# Minibinder variants against GrdX

Target, the GrdX protein from Proteinivoraceae: MLVITNNCMVEEHCYNRKITIIKVETLMEVLIKGRDLVHKNYNLLNHPLCTSIKPYPNLYKTILLEEGERVDFASVNLIENAIGVAKKFAEREMVALSNDVLKDYQLIDYGVFLETIK

Starting binder, 64 residues: NHKSKKEIEELFKKVDKMSKEENFKLMRKVFSEFGNEEQYLELAKVFAGKINFYLKKIIRIFYQ

Predicted complex (target, then binder):
């Protein structure tokens, strides 16, 4: 299992559990790294879409991958759709979010991650 | 749909007094109010383990 995240809470968990991780800074970097690995025969273990709970995507993203034997077209479709959504939001002016709201998004991403690895 | 910080704090107190079933109904109602009902269905499993904790975060995200 390989984890790609921009969420420091997920990063800390992975270090404490010796889980292989790629830490990046932005939502788009998470998705692009994920796409690169999908084309190198990694399979997505979780859906990168649909943790957005307003018209914006969750700015914090964690994806999980597993090495496979061939390109998984379901994973390609999932990651390309997520990149398309993220590009549309990157074209908008940034909404100023409070530190409390940003923390809330981190905790939701972390909660989804913990549920996924169960 | 904006609520003041004081109004949000009062909602948090209400959440602490309500049952788990009542809190799930409130969370679904809040997601529905903001057009996010599909996202609620996808996240319900995450919420089930800590409903009060996540409901407060959802309230802050949607109403702040």
């Amino acid at each position: 299992m390989l984890v790609i995240t921009n969420n420091c809470m997920v990063e800390e968990h992975c270090y404490n559990r010796k889980i292989t991780i790629i830490k990046v800074e932005t939502l788009m970097e998470v998705l692009i790294k994920g796409r690169d690995l999908v084309h190198k025969n990694y399979n997505l273990l979780n859906h990168p879409l649909c943790t957005s709970i307003k018209p914006y995507p969750n700015l914090y993203k964690t994806i999980l991958l597993e090495e496979g034997e061939r390109v998984d077209f379901a994973s390609v479709n999932l990651i390309e759709n997520a990149i398309g959504v993220a590009k549309k939001f990157a074209e908008r002016e940034m909404v100023a979010l409070s530190n409390d709201v940003l923390k809330d998004y981190q905790l939701i991403d972390y909660g989804v991650f913990l549920e996924t690895i169960k | 749909n904006h609520k003041s910080k004081k109004e949000i704090e009062e909602l948090f107190k209400k959440v602490d007094k309500m049952s788990k079933e009542e809190n799930f109904k409130l969370m679904r109602k809040v997601f529905s109010e903001f057009g996010n009902e599909e996202q609620y269905l996808e996240l319900a499993k995450v919420f089930a383990g800590k409903i009060n904790f996540y409901l407060k975060k959802i309230i802050r995200i949607f109403y702040q």

The site has two parts: a helical stretch of the target from D100 to E115, and a target loop from L49 to Y56. Binder helices 3 and 4 lie against the helical stretch, while several binder side chains gather around I53 of the target loop. All structures and binding changes here come from computation, and none has been checked by experiment. Each variant is built on, and compared with, the best design so far, called the parent.

Variant 1. I61V shortens a helix 4 residue that rests against target D104 and Y105. Recognition of the target is predicted to be poorer. Valine keeps both neighbours, and binder K57 gains target I108, so the contacts do not explain the drop. The parent stays.

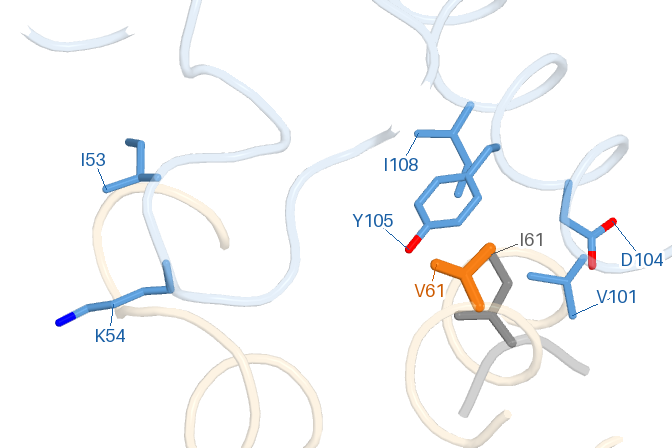
I61V, with the old side chain in gray, the new one in orange and target residues, including D104, Y105 and I108, in blue. Only one of the repeated predictions is pictured each time, with dashes for its possible hydrogen bonds; the text follows the consensus of the predictions, so the two can differ.

Variant 2. Q39E puts a negative charge on a helix 3 residue that touches target I53. Once it is made, the modelled interaction is about the same as the parent's. The glutamate only grazes target S52, which suggests that the contact with I53 contributes little. The edit is not kept.

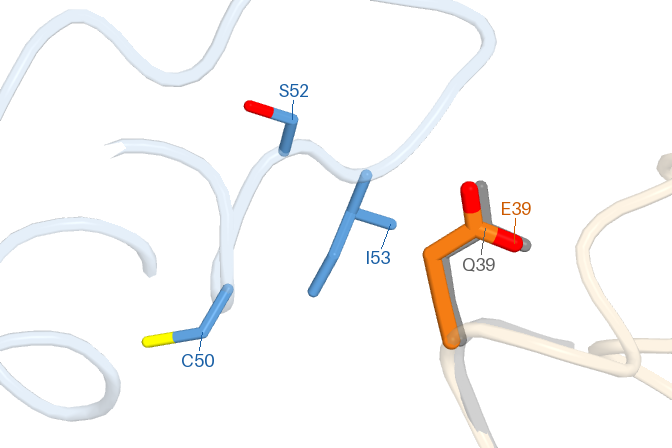
Q39E beside target C50, S52 and I53.

Variant 3. F31K replaces a helix 2 ring that lies against target I53. With it, the target is expected to be held far more weakly. No reliable bound structure emerges. A charged, flexible lysine is probably a poor cover for the nonpolar isoleucine. The edit is dropped.

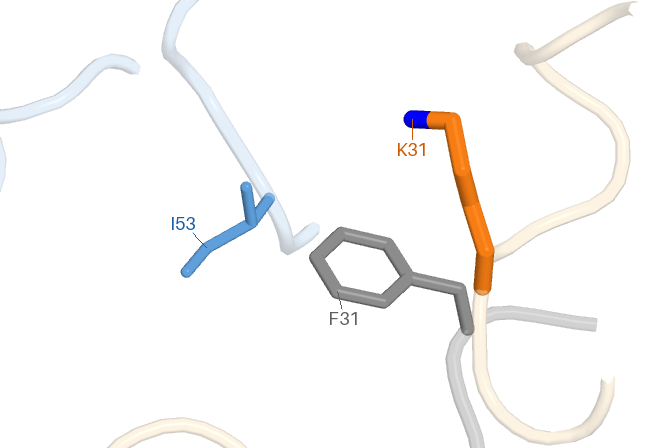
F31K, overlaid on the parent's pose, with target I53.

Variant 4. K45R exchanges one positive side chain for another in helix 3, where the lysine touches target E115. For predicted binding, the edit is roughly neutral. Arginine makes no lasting contact with the target, so the original one appears dispensable. The parent stays.

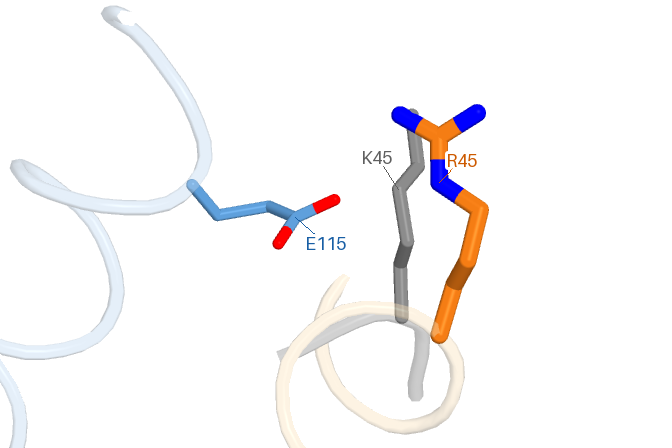
K45R near target E115.

Variant 5. N36L/E42F changes a binder loop residue that touches target I53 and a helix 3 residue that just reaches target C50. The variant is expected to roughly equal the parent in binding. Leucine stays on I53, and phenylalanine settles against C50. Either both edits matter little here or their effects cancel. Neither is kept.

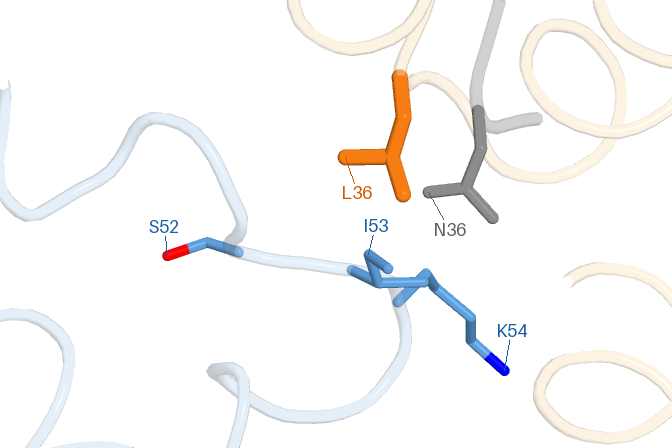
N36L with target S52, I53 and K54.

Variant 6. I61H places a polar ring where isoleucine meets target D104 and Y105. Computed recognition of the target is much poorer, and the binder cannot be placed with confidence. The surface next to the tyrosine probably suits an aliphatic side chain better. The edit is discarded.

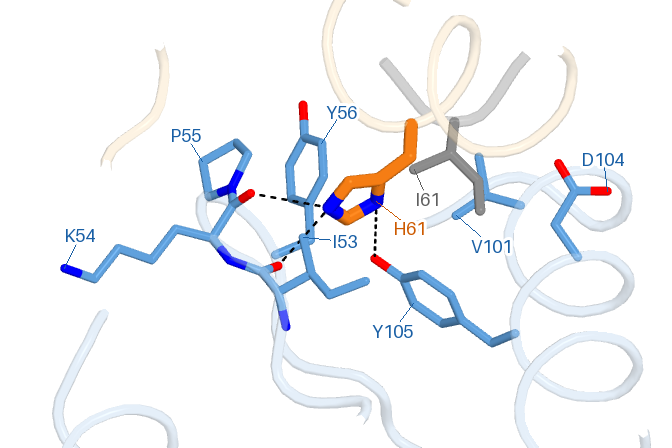
I61H among target I53, Y56, D104 and Y105.

Variant 7. I61Q tries a flexible amide against the same target pair, D104 and Y105. The predicted interaction is severely undermined, again without a trustworthy bound structure. Like histidine, glutamine may bring polar atoms to a place where they give up water and find no partner. The parent keeps I61.

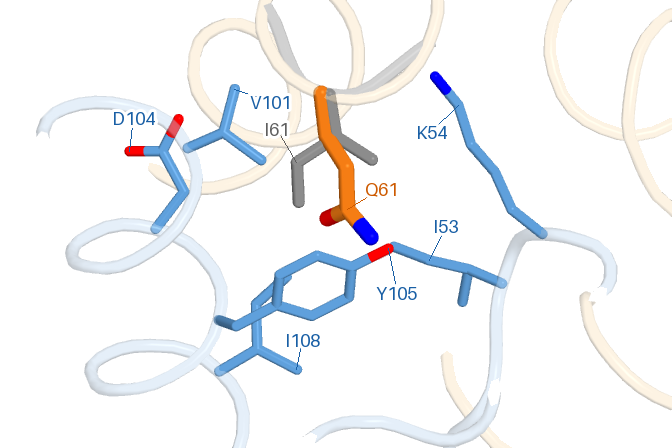
I61Q, overlaid on the parent's pose, with target D104, Y105 and I108.

Variant 8. E42L/I58T alters two residues at the fringe of the interface: E42 brushes target C50, and I58, in helix 4, brushes target I53 and I108. The pair is predicted to hold the target far more weakly, and its placement is uncertain. Threonine could weaken the helix or its nonpolar packing, but the two effects cannot be separated. Both edits are dropped.

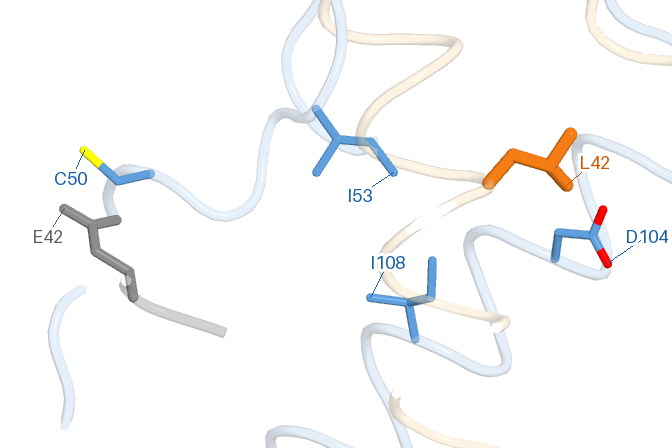
E42L, overlaid on the parent's pose, with target C50, I53 and I108.

Variant 9. I61W puts the largest side chain in place of the isoleucine on target D104 and Y105. For modelled binding, this is detrimental. Tryptophan reaches target I53, Y56, N58, Y105 and I108 and hydrogen bonds to Y105, while binder N36 picks up target K54. However, binder R60 loses target D100 and its salt bridge to target D104, and binder K57 leaves target L107. The bulky ring seems to gain its contacts by displacing helix 4. It is not kept.

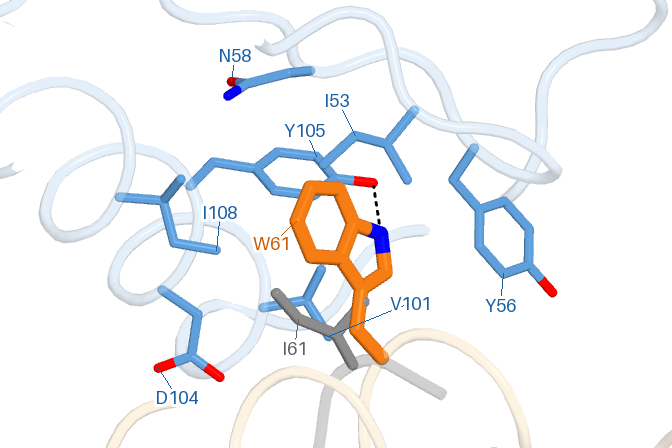
I61W with target I53, Y56, N58, Y105 and I108.

Variant 10. Y54N replaces the helix 4 ring that leans on target I108. The variant is expected to fall far short of the parent in binding, and it yields no dependable complex. A short polar amide probably cannot cover this hydrophobic part of the target helix. The parent stays.

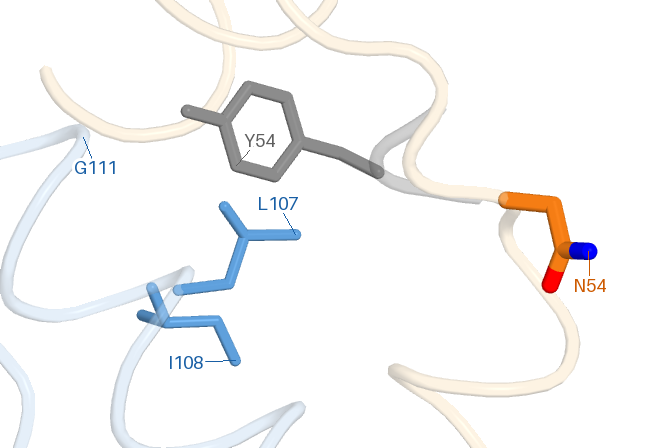
Y54N facing target L107, I108 and G111.

Variant 11. F62T shrinks a helix 4 residue that sits against target I53 and K54 and forms a backbone hydrogen bond to that lysine. Predicted recognition of the target is better. Threonine only skims target I53, K54 and P55, and binder R60 loses target D100, but binder Q39 now hydrogen bonds to the backbone of target L49, C50 and S52. Removing the ring may let the target loop settle against helix 3. This variant becomes the parent.

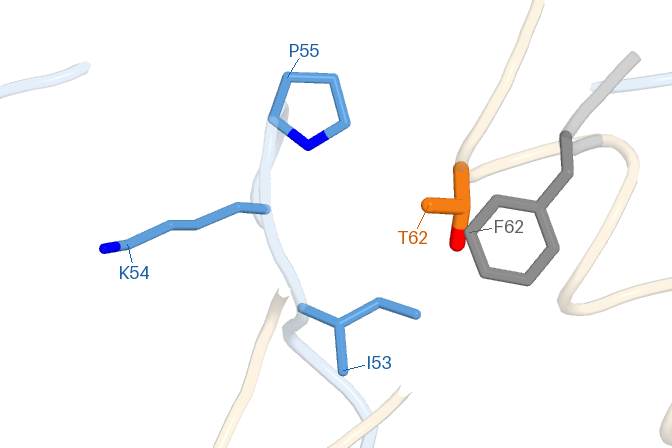
F62T beside target I53, K54 and P55.

Variant 12. T62L puts a larger, nonpolar side chain where threonine lightly meets target I53, K54 and P55. Once it is made, the computed interaction is undermined. Leucine rests on target I53 and binder R60 regains target D100, both echoes of the F62 arrangement. Position 62 appears to favor a small or polar side chain over hydrophobic bulk. T62 stays.

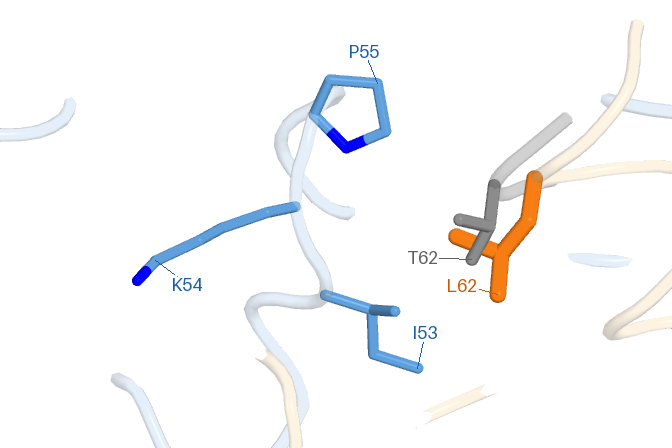
T62L beside target I53, K54 and P55.

Variant 13. F31Q/E38T changes the ring on target I53 and a helix 3 residue with no persistent target contact. With these edits, the target is expected to be held much more weakly. Glutamine touches target I53 and K54 and hydrogen bonds to the K54 backbone. Yet binder F34 loses its backbone bond to K54, and binder Q39 loses its bonds to target C50 and S52. Losing the ring is a plausible cause, given F31K, though E38T may contribute. Neither is kept.

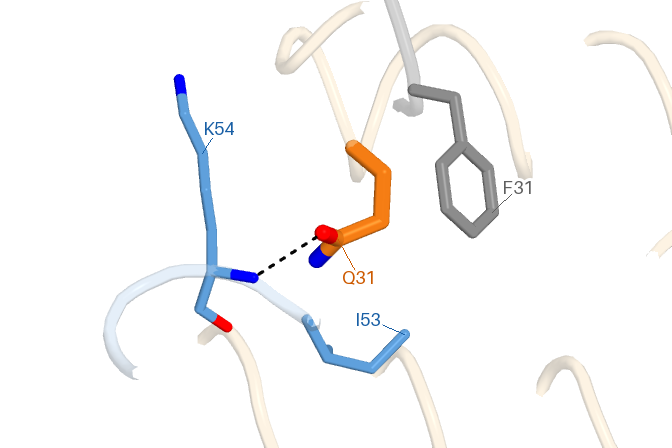
F31Q with target I53 and K54.

Variant 14. Y54F/I61F removes the hydroxyl from the ring on target I108 and makes an aromatic of the isoleucine, which in this parent touches target I53, D104 and Y105. For predicted binding, the pair is strongly detrimental, leaving no credible bound structure. Crowding at 61 would agree with I61W, but the hydroxyl may also matter. The parent is unchanged.

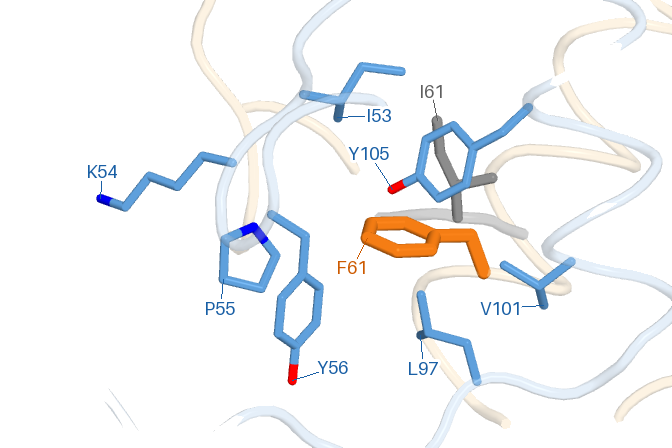
I61F among target I53, Y56, V101 and Y105.

Variant 15. E42F, alone this time, replaces the glutamate that now lies against target C50. The variant is expected to surpass the parent in binding. The ring spans target C50 and V112, binder F47 gains target I108 and G111, and binder Y54 also reaches G111. A nonpolar ring likely suits this patch between loop and helix better than a charge. The neutral result of variant 5 may reflect N36L or the F62 background. This variant becomes the parent.

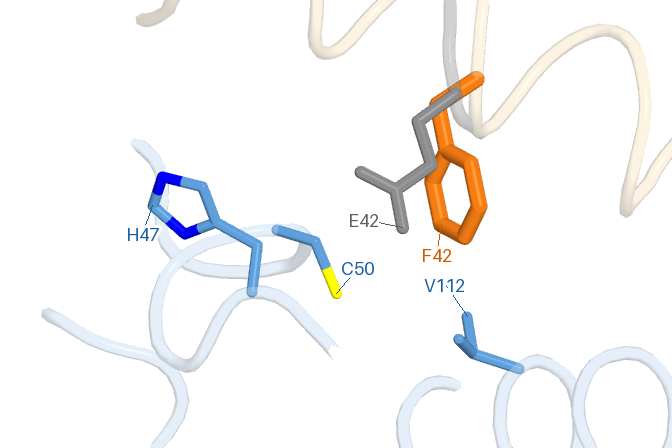
E42F with target H47, C50 and V112.

Variant 16. K57F/Q64I makes two polar residues hydrophobic. Binder K57 lies along target D104, L107 and I108, with a salt bridge to D104, and the terminal Q64 touches target Y56 and V101 and hydrogen bonds to target Y105. Modelled recognition of the target is far poorer. The new side chains keep the same packing partners, but the salt bridge and hydrogen bond are gone. Those losses probably account for the result, in unknown shares. Both edits are dropped.

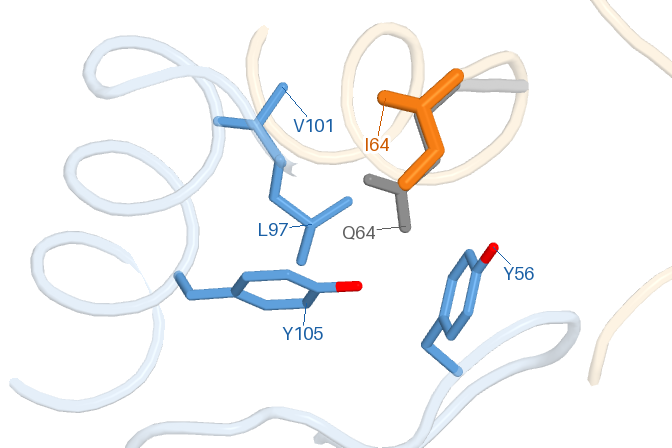
Q64I with target Y56, V101 and Y105.

Variant 17. Q39E is tried again, in a parent whose glutamine hydrogen bonds to the backbone of target L49, C50 and S52. The predicted interaction is badly undermined. Glutamate touches target C50 and bonds to the backbone of target T51 instead. Binder F47 and Y54 lose target G111, and binder Q64 loses target Y56. Glutamine can donate hydrogen bonds to backbone carbonyls and glutamate cannot, which would explain why the edit was harmless before those bonds formed. Q39 stays.

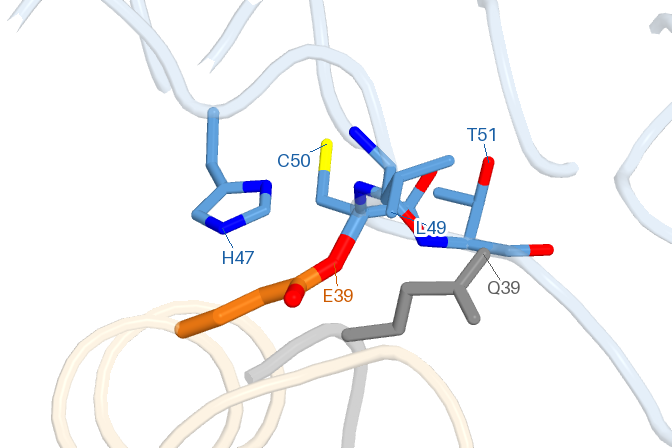
Q39E with target L49, C50 and T51, the parent overlaid on the variant's pose.

Variant 18. L41E/I61V changes a helix 3 leucine with no regular target contact and shortens the isoleucine now touching target I53 and Y105. With this pair, the target is predicted to be held more tightly. Valine sits against target D104, Y105 and I108, while E41 stays clear of the target. I61V alone was unfavorable in the starting design, so the gain may come from the altered interface, from an indirect effect of L41E, or from both. Both edits are carried forward.

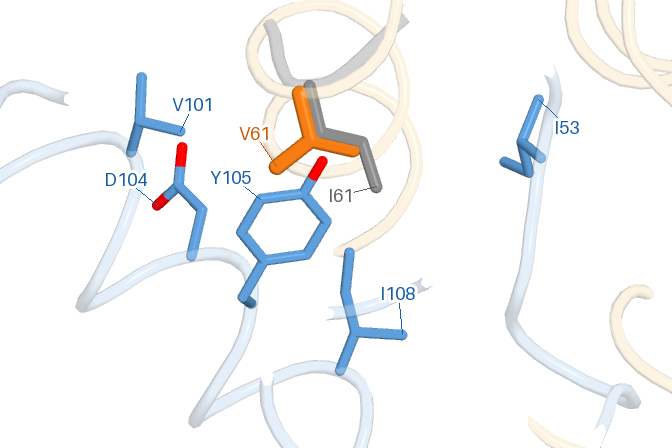
I61V with target I53, D104, Y105 and I108.

The best design overall is variant 18, carrying L41E/E42F/I61V/F62T. It is predicted to bind far better than the starting design, and its interface is modelled with confidence.

Final binder: NHKSKKEIEELFKKVDKMSKEENFKLMRKVFSEFGNEEQYEFLAKVFAGKINFYLKKIIRVTYQ

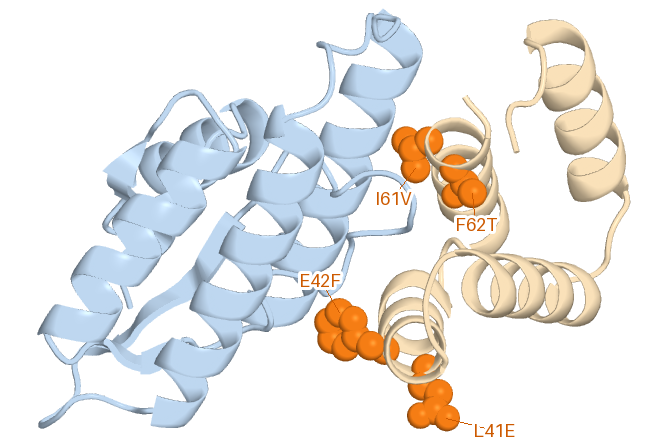
The final complex, with the target in pale blue, the binder in pale orange and the side chains that differ from the start as orange spheres.

At the target loop, the predictions favor nonpolar cover for I53, supplied by binder F31 and F34, and hydrogen bonds to the exposed backbone, supplied by the F34 main chain and the Q39 amide. Threonine at binder position 62 seems to make room for the Q39 bonds. A ring at binder position 42 links target C50 to V112.

Along the target helix, the predictions favor hydrophobic side chains over I108, G111 and V112, here binder V46, F47 and Y54, and positive charges beside target D104, here binder K57 and R60. Binder position 61 is best kept branched and aliphatic against target Y105, with the choice of isoleucine or valine depending on the rest of the design.

The predictions argue against polar or aromatic residues at binder position 61, polar replacements for F31 or Y54, hydrophobic bulk at 62, an acid at 39 once the backbone bonds exist, and making K57 and Q64 hydrophobic together. Extra contacts at one position are not enough if they cost the salt bridges or hydrogen bonds of its neighbours.